Shaping an antibody interface against GpW

The target is the GpW protein from Rhodobacterales: MIAADELKTMRDALLRARATGTRSVEYDGHKITYATDSEMAAALADLERRIAIASRTPSRAVRLIPSKGV

The starting binder is an antibody Fv, made of heavy and light variable domains: VH: EVQLVQSGAEVKKPGESLKISCKGSGYTSTDNAIGWVRQMPGKGLEWMGIISLDDSNTRYSPSFQGQVTISADKSITTAYLQWSSLKASDTAMYYCARSKSPDEPGFSHWGQGTLVTVSS VL: DIVMTQTPLSSPVTLGQPASISCRSSQSLVNGGDIVFLYWLQQRPGQPPRLLIYENSKRVSGVPDRFSGSGAGTDFTLKISRVEAEDVGVYYCMQLLHRPPTFGGGTKVEIK

Predicted starting complex, target first:
């Protein structure tokens, strides 16, 4: 499971790459290169969705499977 | 040290072709992009487009799409800006600027500029 | 295109006194996160632009701490706490969130 903070770091890296007109991002040793702006936009939408899910799954002490369905 | 050195000033007549260059040093073509910015005499800055140096993937501002060609030669870390038929309205200073994501602020390094004068 | 409106057009300042430059964007420069895609460039006479401030308030390495950026939403400010002779030039705000990237019209800072 990827923590909300890590997902936000990934989203921020992608936003910065898109803003600067570059096409590659790196995080945790992984490099992703995008062919089009539409691919970058789709990746952003996916990251925002995952961040929303991770944020909606509150850090309840009783939840035993973090952010992975109940 | 990162440096961008642009080709020298040009004086041209309308209808002539022109290709100006932006040569980088202090970095490799991997993950680097070069943007081009126009500054018309006495005016502000306009973004023209950008190219990824390693595979020549290019994006243009809608205002410049079809008006110029941006290209690159990654073996010498160089980007180009090219006109097939210059107009008097192309008279301007042209800057290149470098981006490398995610480790640097956008457009952190700029070339010295190339003055293009097109007069009839 | 996103319009970036700068005021004033010209800011004559006595050496050692502060200067304040405003920039207003026609749309928000935040995209769902904390990053503000507002940038400040300095163009000294006869020189290319130079990036001073990125992401609203972050100084580029080597930029003196007398330069500071602030703002939120659509309203942004560059401040020079004590203007020095080397600060003469034209300052541009720039946004990188919305395509195409756009610049403000510029503010000339000069010593009177």
């Amino acid at each position: 499971m990827i923590a909300a903070d890590e997902l936000k770091t990934m989203r921020d890296a992608l936003l910065r790459a898109r803003a600067t007109g570059t096409r590659s991002v790196e995080y945790d040793g992984h490099k992703i290169t995008y062919a089009t702006d539409s691919e970058m936009a789709a990746a952003l939408a996916d990251l925002e969705r995952r961040i929303a899910i991770a944020s909606r799954t509150p850090s309840r002490a009783v939840r035993l499977i973090p952010s992975k369905g109940v | 040290e990162v440096q961008l050195v642009q080709s020298g000033a040009e004086v041209k007549k309308p209808g002539e072709s022109l290709k100006i260059s932006c040569k980088g040093s202090g970095y490799t073509s991997t993950d680097n992009a070069i943007g081009w910015v126009r500054q018309m005499p006495g005016k502000g800055l306009e973004w023209m487009g950008i190219i990824s140096l390693d595979d020549s993937n290019t994006r243009y501002s809608p205002s410049f799409q079809g008006q110029v060609t941006i290209s690159a030669d990654k073996s010498i870390t160089t980007a180009y800006l090219q006109w097939s038929s210059l107009k008097a309205s192309d008279t301007a200073m042209y800057y290149c600027a470098r981006s490398k994501s995610p480790d640097e602020p956008g457009f952190s390094h700029w070339g010295q500029g190339t003055l293009v004068t097109v007069s009839s | 295109d996103i319009v970036m409106t700068q005021t004033p057009l010209s800011s004559p300042v006595t050496l050692g006194q502060p200067a304040s430059i405003s920039c207003r964007s026609s749309q928000s420069l935040v995209n769902g996160g904390d990053i503000v895609f507002l940038y400040w460039l300095q163009q000294r006479p006869g020189q290319p632009p130079r990036l001073l401030i990125y992401e609203n308030s972050k100084r580029v390495s080597g930029v003196p701490d007398r330069f500071s950026g602030s703002g939120a939403g659509t309203d942004f400010t560059l401040k020079i706490s004590r203007v020095e002779a080397e600060d003469v030039g034209v300052y541009y705000c720039m946004q990188l969130l919305h395509r195409p990237p756009t610049f403000g019209g510029g503010t000339k800072v000069e010593i009177k």

The site follows a target helix from Arg11 to Thr20, turns through Gly21, Thr22 and Arg23, and extends to strand residues Ser24 and Lys31, with Asp37 nearby. Antibody residues are labelled heavy or light and numbered sequentially along each chain. All structures and outcomes here are computed predictions that have not been checked by experiment. Each round starts from the best design so far, called the parent.

Round 1 changes heavy Asp31 to Gln, light Ile35 to Val and light Phe37 to Leu. The aspartate hydrogen bonds to target Ser24 and pairs with Lys31, the isoleucine rests on target Asp12 and Arg16, and the phenylalanine covers target Leu15, Arg16 and Ala19. Predicted affinity is about the same, so the parent stays. Valine keeps its contacts, leucine holds only target Ala19, and glutamine grazes target Thr22 and Glu26. A new salt bridge from heavy Arg59 to target Asp37 may offset the losses.

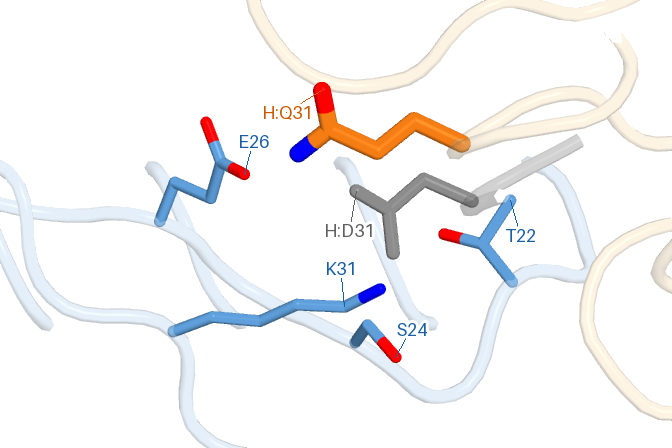
Heavy Asp31 (old side chain, gray) to Gln (new, orange), with target Thr22, Ser24, Glu26 and Lys31 in blue. Each close-up shows one of several predicted models, with close polar atoms joined by dashes; the discussion ignores those that don't recur across predictions.

Round 2 takes light Arg99 to Lys. The arginine pairs with target Asp37 and hydrogen bonds to the backbone of target Arg18, close to that residue's positive charge. The modelled interaction hardly changes, and the parent stands. Lysine keeps the hydrogen bond but loses both the attraction and the repulsion, which may cancel.

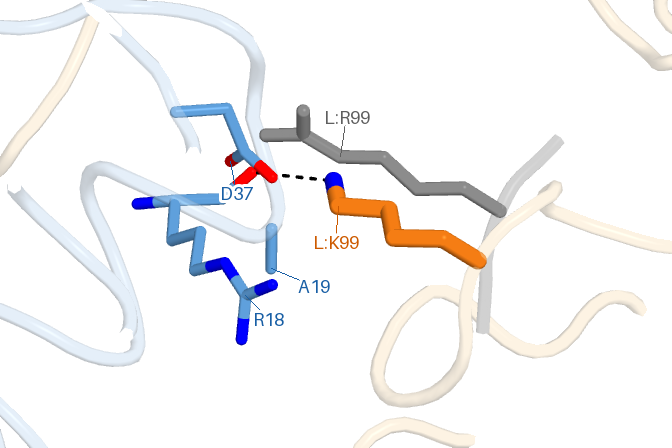
Light Arg99 to Lys, with target Arg18, Ala19 and Asp37.

In round 3, heavy Ser101 to Gln replaces a residue that hydrogen bonds to the target's Ala17 backbone and touches Ala17 and Thr22. Predicted binding stays level, and serine remains. The longer glutamine lies against target Arg16 and Thr20, apparently an even trade.

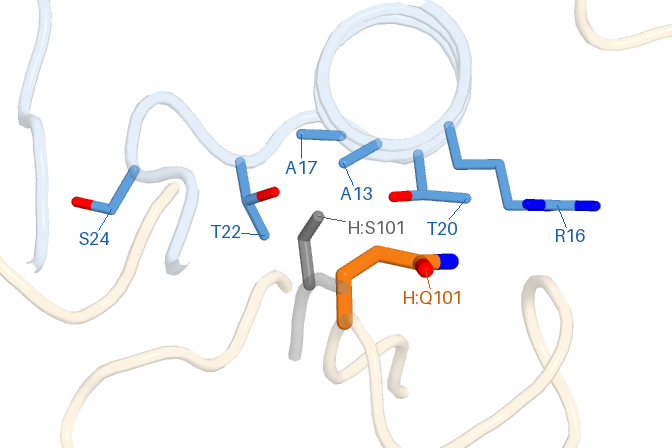
Heavy Ser101 to Gln, with target Arg16, Ala17, Thr20 and Thr22.

Round 4 combines heavy Asp31 to Asn, at the contact with target Ser24 and Lys31, and heavy Ser99 to Asn, where serine touches target Thr20 and bonds to its backbone. The complex is predicted to be about as stable, so neither is kept. Heavy Asn99 preserves the serine's contacts, while heavy Asn31 only rests on target Ser24, suggesting that the lost salt bridge is dispensable.

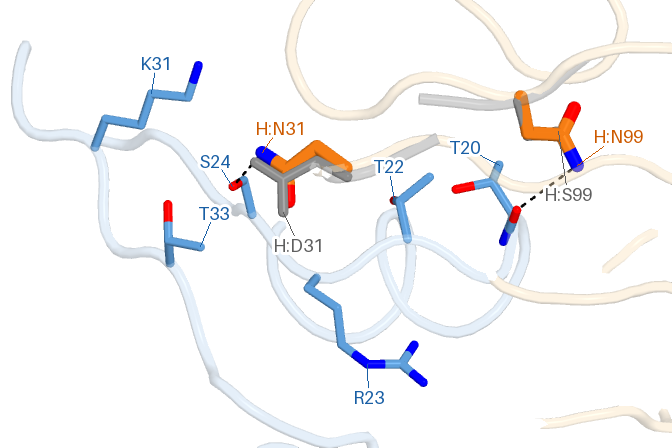
Heavy Asp31 to Asn and Ser99 to Asn, with the parent overlaid on the new pose, near target Thr20, Ser24 and Lys31.

Round 5 changes heavy Asp55 to Glu, heavy Ser101 to Thr and light Phe37 to Ser. The old residues respectively pair with target Arg23, contact target Ala17 and Thr22, and cover the target helix around Leu15. This variant is predicted to bind more weakly and is dropped. Its placement is too uncertain to read contacts from, so the cause stays open.

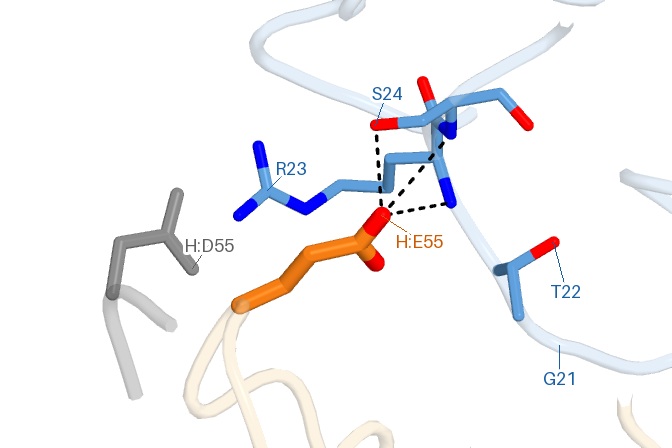
Heavy Asp55 to Glu, with target Gly21, Thr22, Arg23 and Ser24.

Round 6 brings heavy Asn32 to Tyr and heavy Ala33 to Asn. The old asparagine has no consistent target contact, and the alanine skims target Gly21 and Thr22. The modelled interaction gets stronger, making this the parent. Heavy Asn33 hydrogen bonds to target Thr22 and the Thr20 backbone, and the heavy Ser101 backbone also bonds to target Thr22, although heavy Asp31 loses its salt bridge. The added bonds may help, but an indirect effect of heavy Tyr32, still without a steady contact, is also possible.

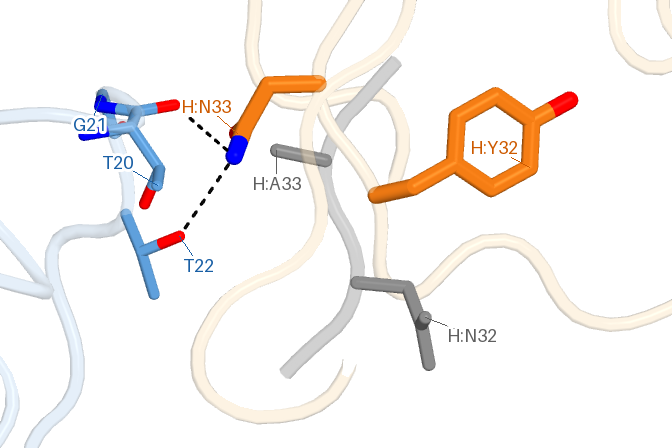
Heavy Ala33 to Asn and Asn32 to Tyr, with target Thr20, Gly21 and Thr22.

Round 7 makes one replacement, light Asn31 to Glu. The asparagine leans on target Leu15, and its backbone hydrogen bonds to target Arg11. Predicted affinity is higher, and glutamate is carried forward. It still touches target Leu15 but sits near the like charge of target Glu48, so its own contacts do not explain the gain. Elsewhere, heavy Asn33 adds a bond to the target Gly21 backbone.

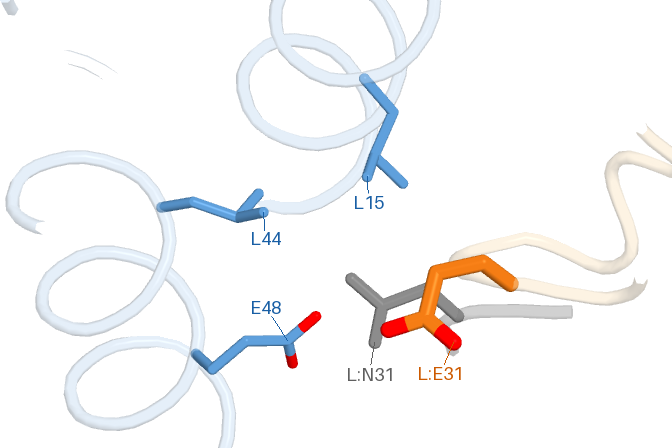
Light Asn31 to Glu, with target Leu15, Leu44 and Glu48.

Round 8 returns heavy Asn33 to Ala and changes heavy Asn57 to Asp and heavy Ser101 to Asn. In the parent, these respectively hydrogen bond along target Thr20 to Thr22, bond to target Arg23, and contact target Ala17, Thr20 and Thr22. The set is predicted to stabilize the complex and becomes the parent. Heavy Asp57 forms a salt bridge with target Arg23, heavy Ala33 fits against target Gly21, and heavy Asn101 meets target Arg16, Ala17 and Thr22. Heavy Ser52 gains a bond to the target Gly21 backbone, and the heavy Asp31 salt bridge returns. Extra negative charge around the arginine plausibly helps, though no replacement is isolated.

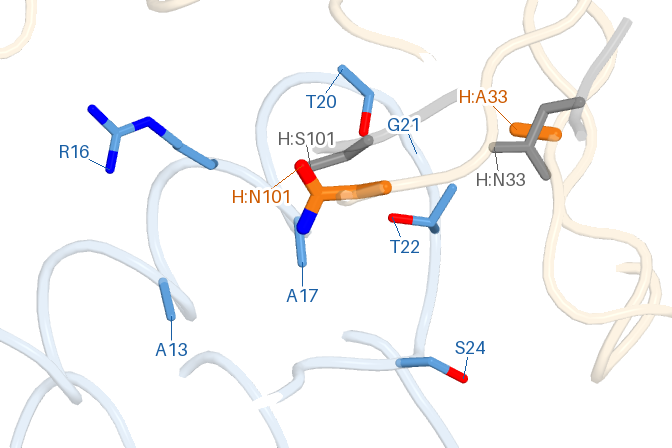
Heavy Ser101 to Asn and Asn33 to Ala, with target Arg16, Ala17, Gly21 and Thr22.

Round 9 tries heavy Ser99 to Leu and light Gly32 to Trp. The serine sits against target Thr20, while the glycine brushes target Arg11, Asp12 and Leu15. Predicted affinity is much lower, and the parent stays. Leucine still meets target Thr20 and tryptophan reaches target Arg11, Leu15 and Glu48, but the light Gly33 backbone loses its bond to target Asp12. Added bulk at either position may displace neighboring contacts.

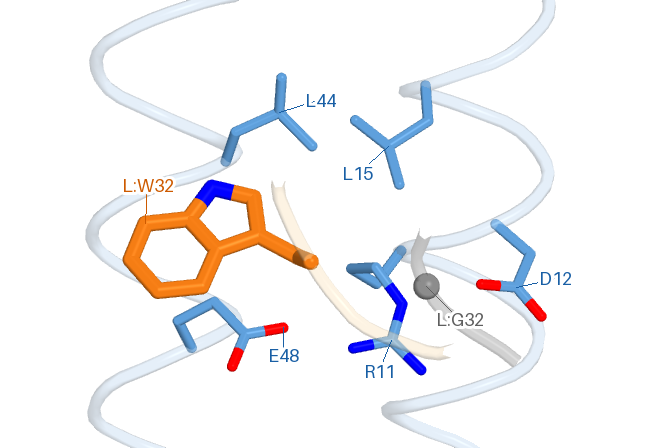
Light Gly32 to Trp, with target Arg11, Asp12, Leu15 and Glu48.

Round 10 changes heavy Asp31 to Tyr and light Gly33 to Trp, the respective partners of target Lys31 and Asp12. The modelled interaction gets far weaker, and both are discarded. Tyrosine lies on target Ser24 and Lys31, while tryptophan scarcely reaches the target. The backbone bond to target Asp12 disappears, and light Asp34 now lies near that like charge, hinting at a shifted light loop.

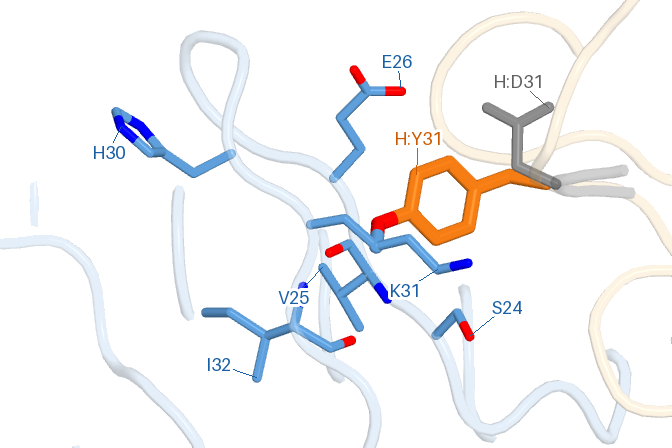
Heavy Asp31 to Tyr, with the parent overlaid on the new pose, near target Ser24, Glu26 and Lys31.

In round 11, the replacements are heavy Gly106 to Pro, light Gly32 to Leu and light Phe37 to Tyr. Both glycines graze the target helix, and the phenylalanine covers target Leu15 and Ala19. Together they are predicted to impair binding severely, so the parent remains. No reliable arrangement of the complex emerges. Losing glycine may restrict the loops, but there are no contacts to test that idea against.

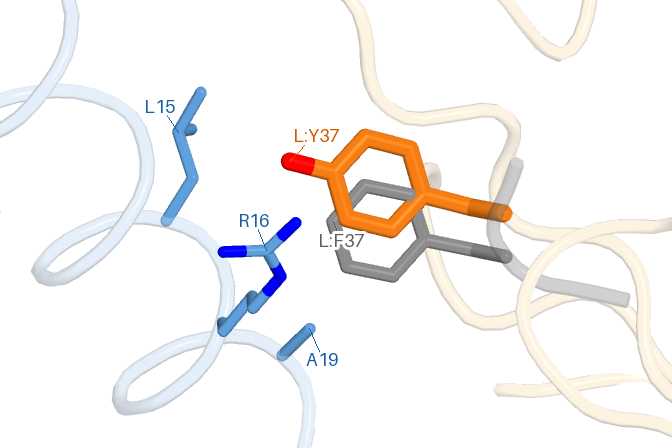
Light Phe37 to Tyr, with target Leu15, Arg16 and Ala19.

Round 12 takes heavy Asp31 to Trp, light Glu55 to Asp and light Leu96 to Gln. The old acids pair with target Lys31 and Arg16 respectively, and the leucine touches target Ala19. The variant is predicted to bind far more weakly and is set aside. Tryptophan makes little contact, aspartate keeps the salt bridge without the packing, and glutamine moves to target Thr20. Poorer nonpolar contact along the helix may contribute.

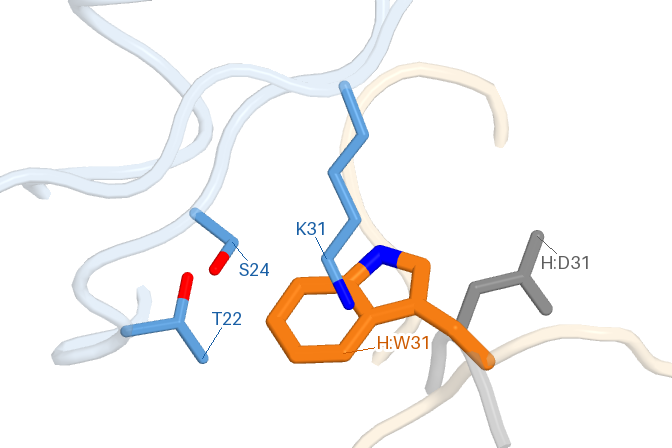
Heavy Asp31 to Trp, with the parent overlaid on the new pose, near target Thr22, Ser24 and Lys31.

Round 13 pairs heavy Asn101 to Pro with light Lys58 to Glu. The asparagine contacts target Arg16, Ala17 and Thr22, and the lysine sits near that same arginine's positive charge. Predicted affinity barely moves, leaving the parent in place. Proline retains only target Arg16, and glutamate finds no steady partner. Relief of repulsion may balance the lost packing.

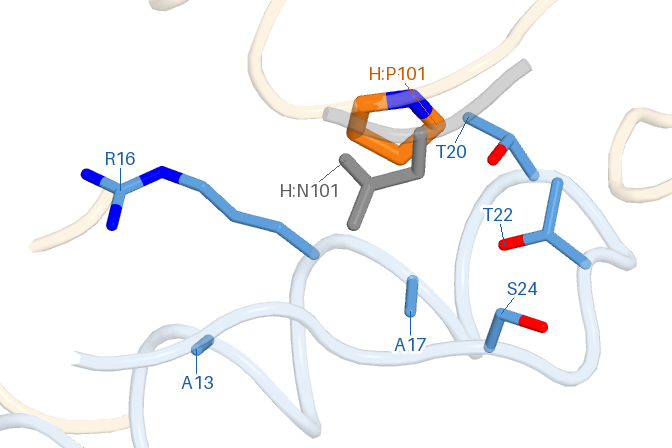
Heavy Asn101 to Pro, with target Arg16, Ala17 and Thr22.

Round 14 changes heavy Ile50 to Asn, light Gly32 to Ser and light Phe37 to Pro. The isoleucine skims target Gly21, the glycine skims the target helix, and the phenylalanine rests on target Leu15 and Ala19. The combination is predicted to destabilize the complex greatly and is dropped. Asparagine bonds to the target Gly21 backbone and serine to target Glu48, but proline misses target Ala19 and heavy Ser52 loses its hydrogen bond. The new bonds apparently cannot repay the disruption.

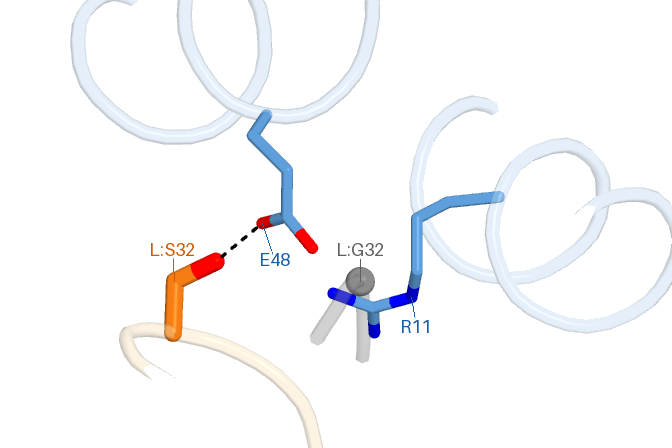
Light Gly32 to Ser, with the parent overlaid on the new pose, near target Arg11 and Glu48.

Round 15 tries heavy Asp54 to Asn and heavy Ser99 to Phe, where the old residues lie against target Arg23 and Thr20 respectively. The modelled interaction gets weaker, and the parent stands. Asparagine only grazes target Arg23 and Thr33. Phenylalanine keeps target Thr20, but heavy Asn101 loses target Arg16 and light Leu96 loses target Ala19, possibly because the ring crowds the helix.

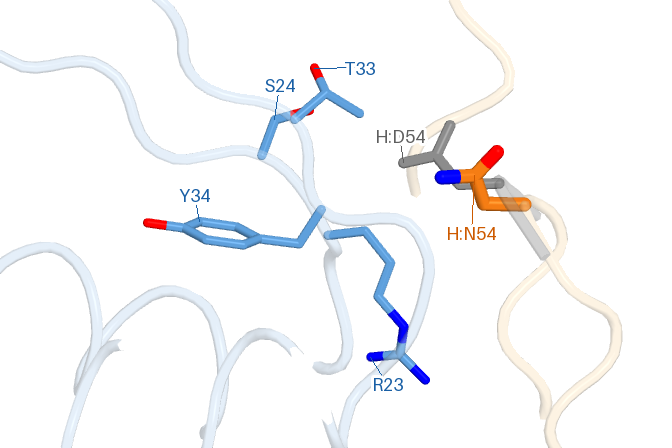
Heavy Asp54 to Asn, with target Arg23, Ser24 and Thr33.

The best design overall comes from round 8: VH: EVQLVQSGAEVKKPGESLKISCKGSGYTSTDYAIGWVRQMPGKGLEWMGIISLDDSDTRYSPSFQGQVTISADKSITTAYLQWSSLKASDTAMYYCARSKNPDEPGFSHWGQGTLVTVSS VL: DIVMTQTPLSSPVTLGQPASISCRSSQSLVEGGDIVFLYWLQQRPGQPPRLLIYENSKRVSGVPDRFSGSGAGTDFTLKISRVEAEDVGVYYCMQLLHRPPTFGGGTKVEIK

It differs from the start by heavy Asn32 to Tyr, heavy Asn57 to Asp, heavy Ser101 to Asn and light Asn31 to Glu. It is predicted to bind far more tightly than the start, with moderate confidence in the modelled interface.

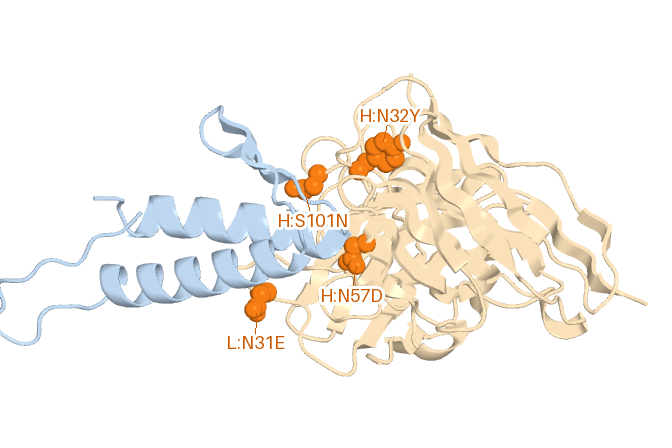
The whole complex, with the target pale blue, the binder pale orange and side chains that differ from the start as orange spheres.

For this target, the predictions favor complementary charges around a closely fitted helix and turn. Heavy Asp55 and Asp57 pair with target Arg23, light Glu55 with target Arg16, and heavy Arg59 and light Arg99 with target Asp37. Nonpolar light Ile35, Phe37 and Leu96 cover the helix around target Leu15 and Ala19, while small heavy Ala33, Ser52 and Ser99 fit target Thr20 and Gly21. Light Glu31 is the only replacement predicted to help when made alone, for reasons that remain unclear.

There is some latitude: variants with Asn or Gln at heavy 31, Gln or Pro at heavy 101, or Leu at light 37 hold level. The predictions disfavor designs with aromatics at heavy 31, large nonpolar residues at heavy 99, replacements of light Gly32 or Gly33, or Ser, Tyr or Pro at light 37. Each of those comes with other changes, so the individual blame is uncertain, but together they favor keeping the glycines and nonpolar cover and adding little bulk.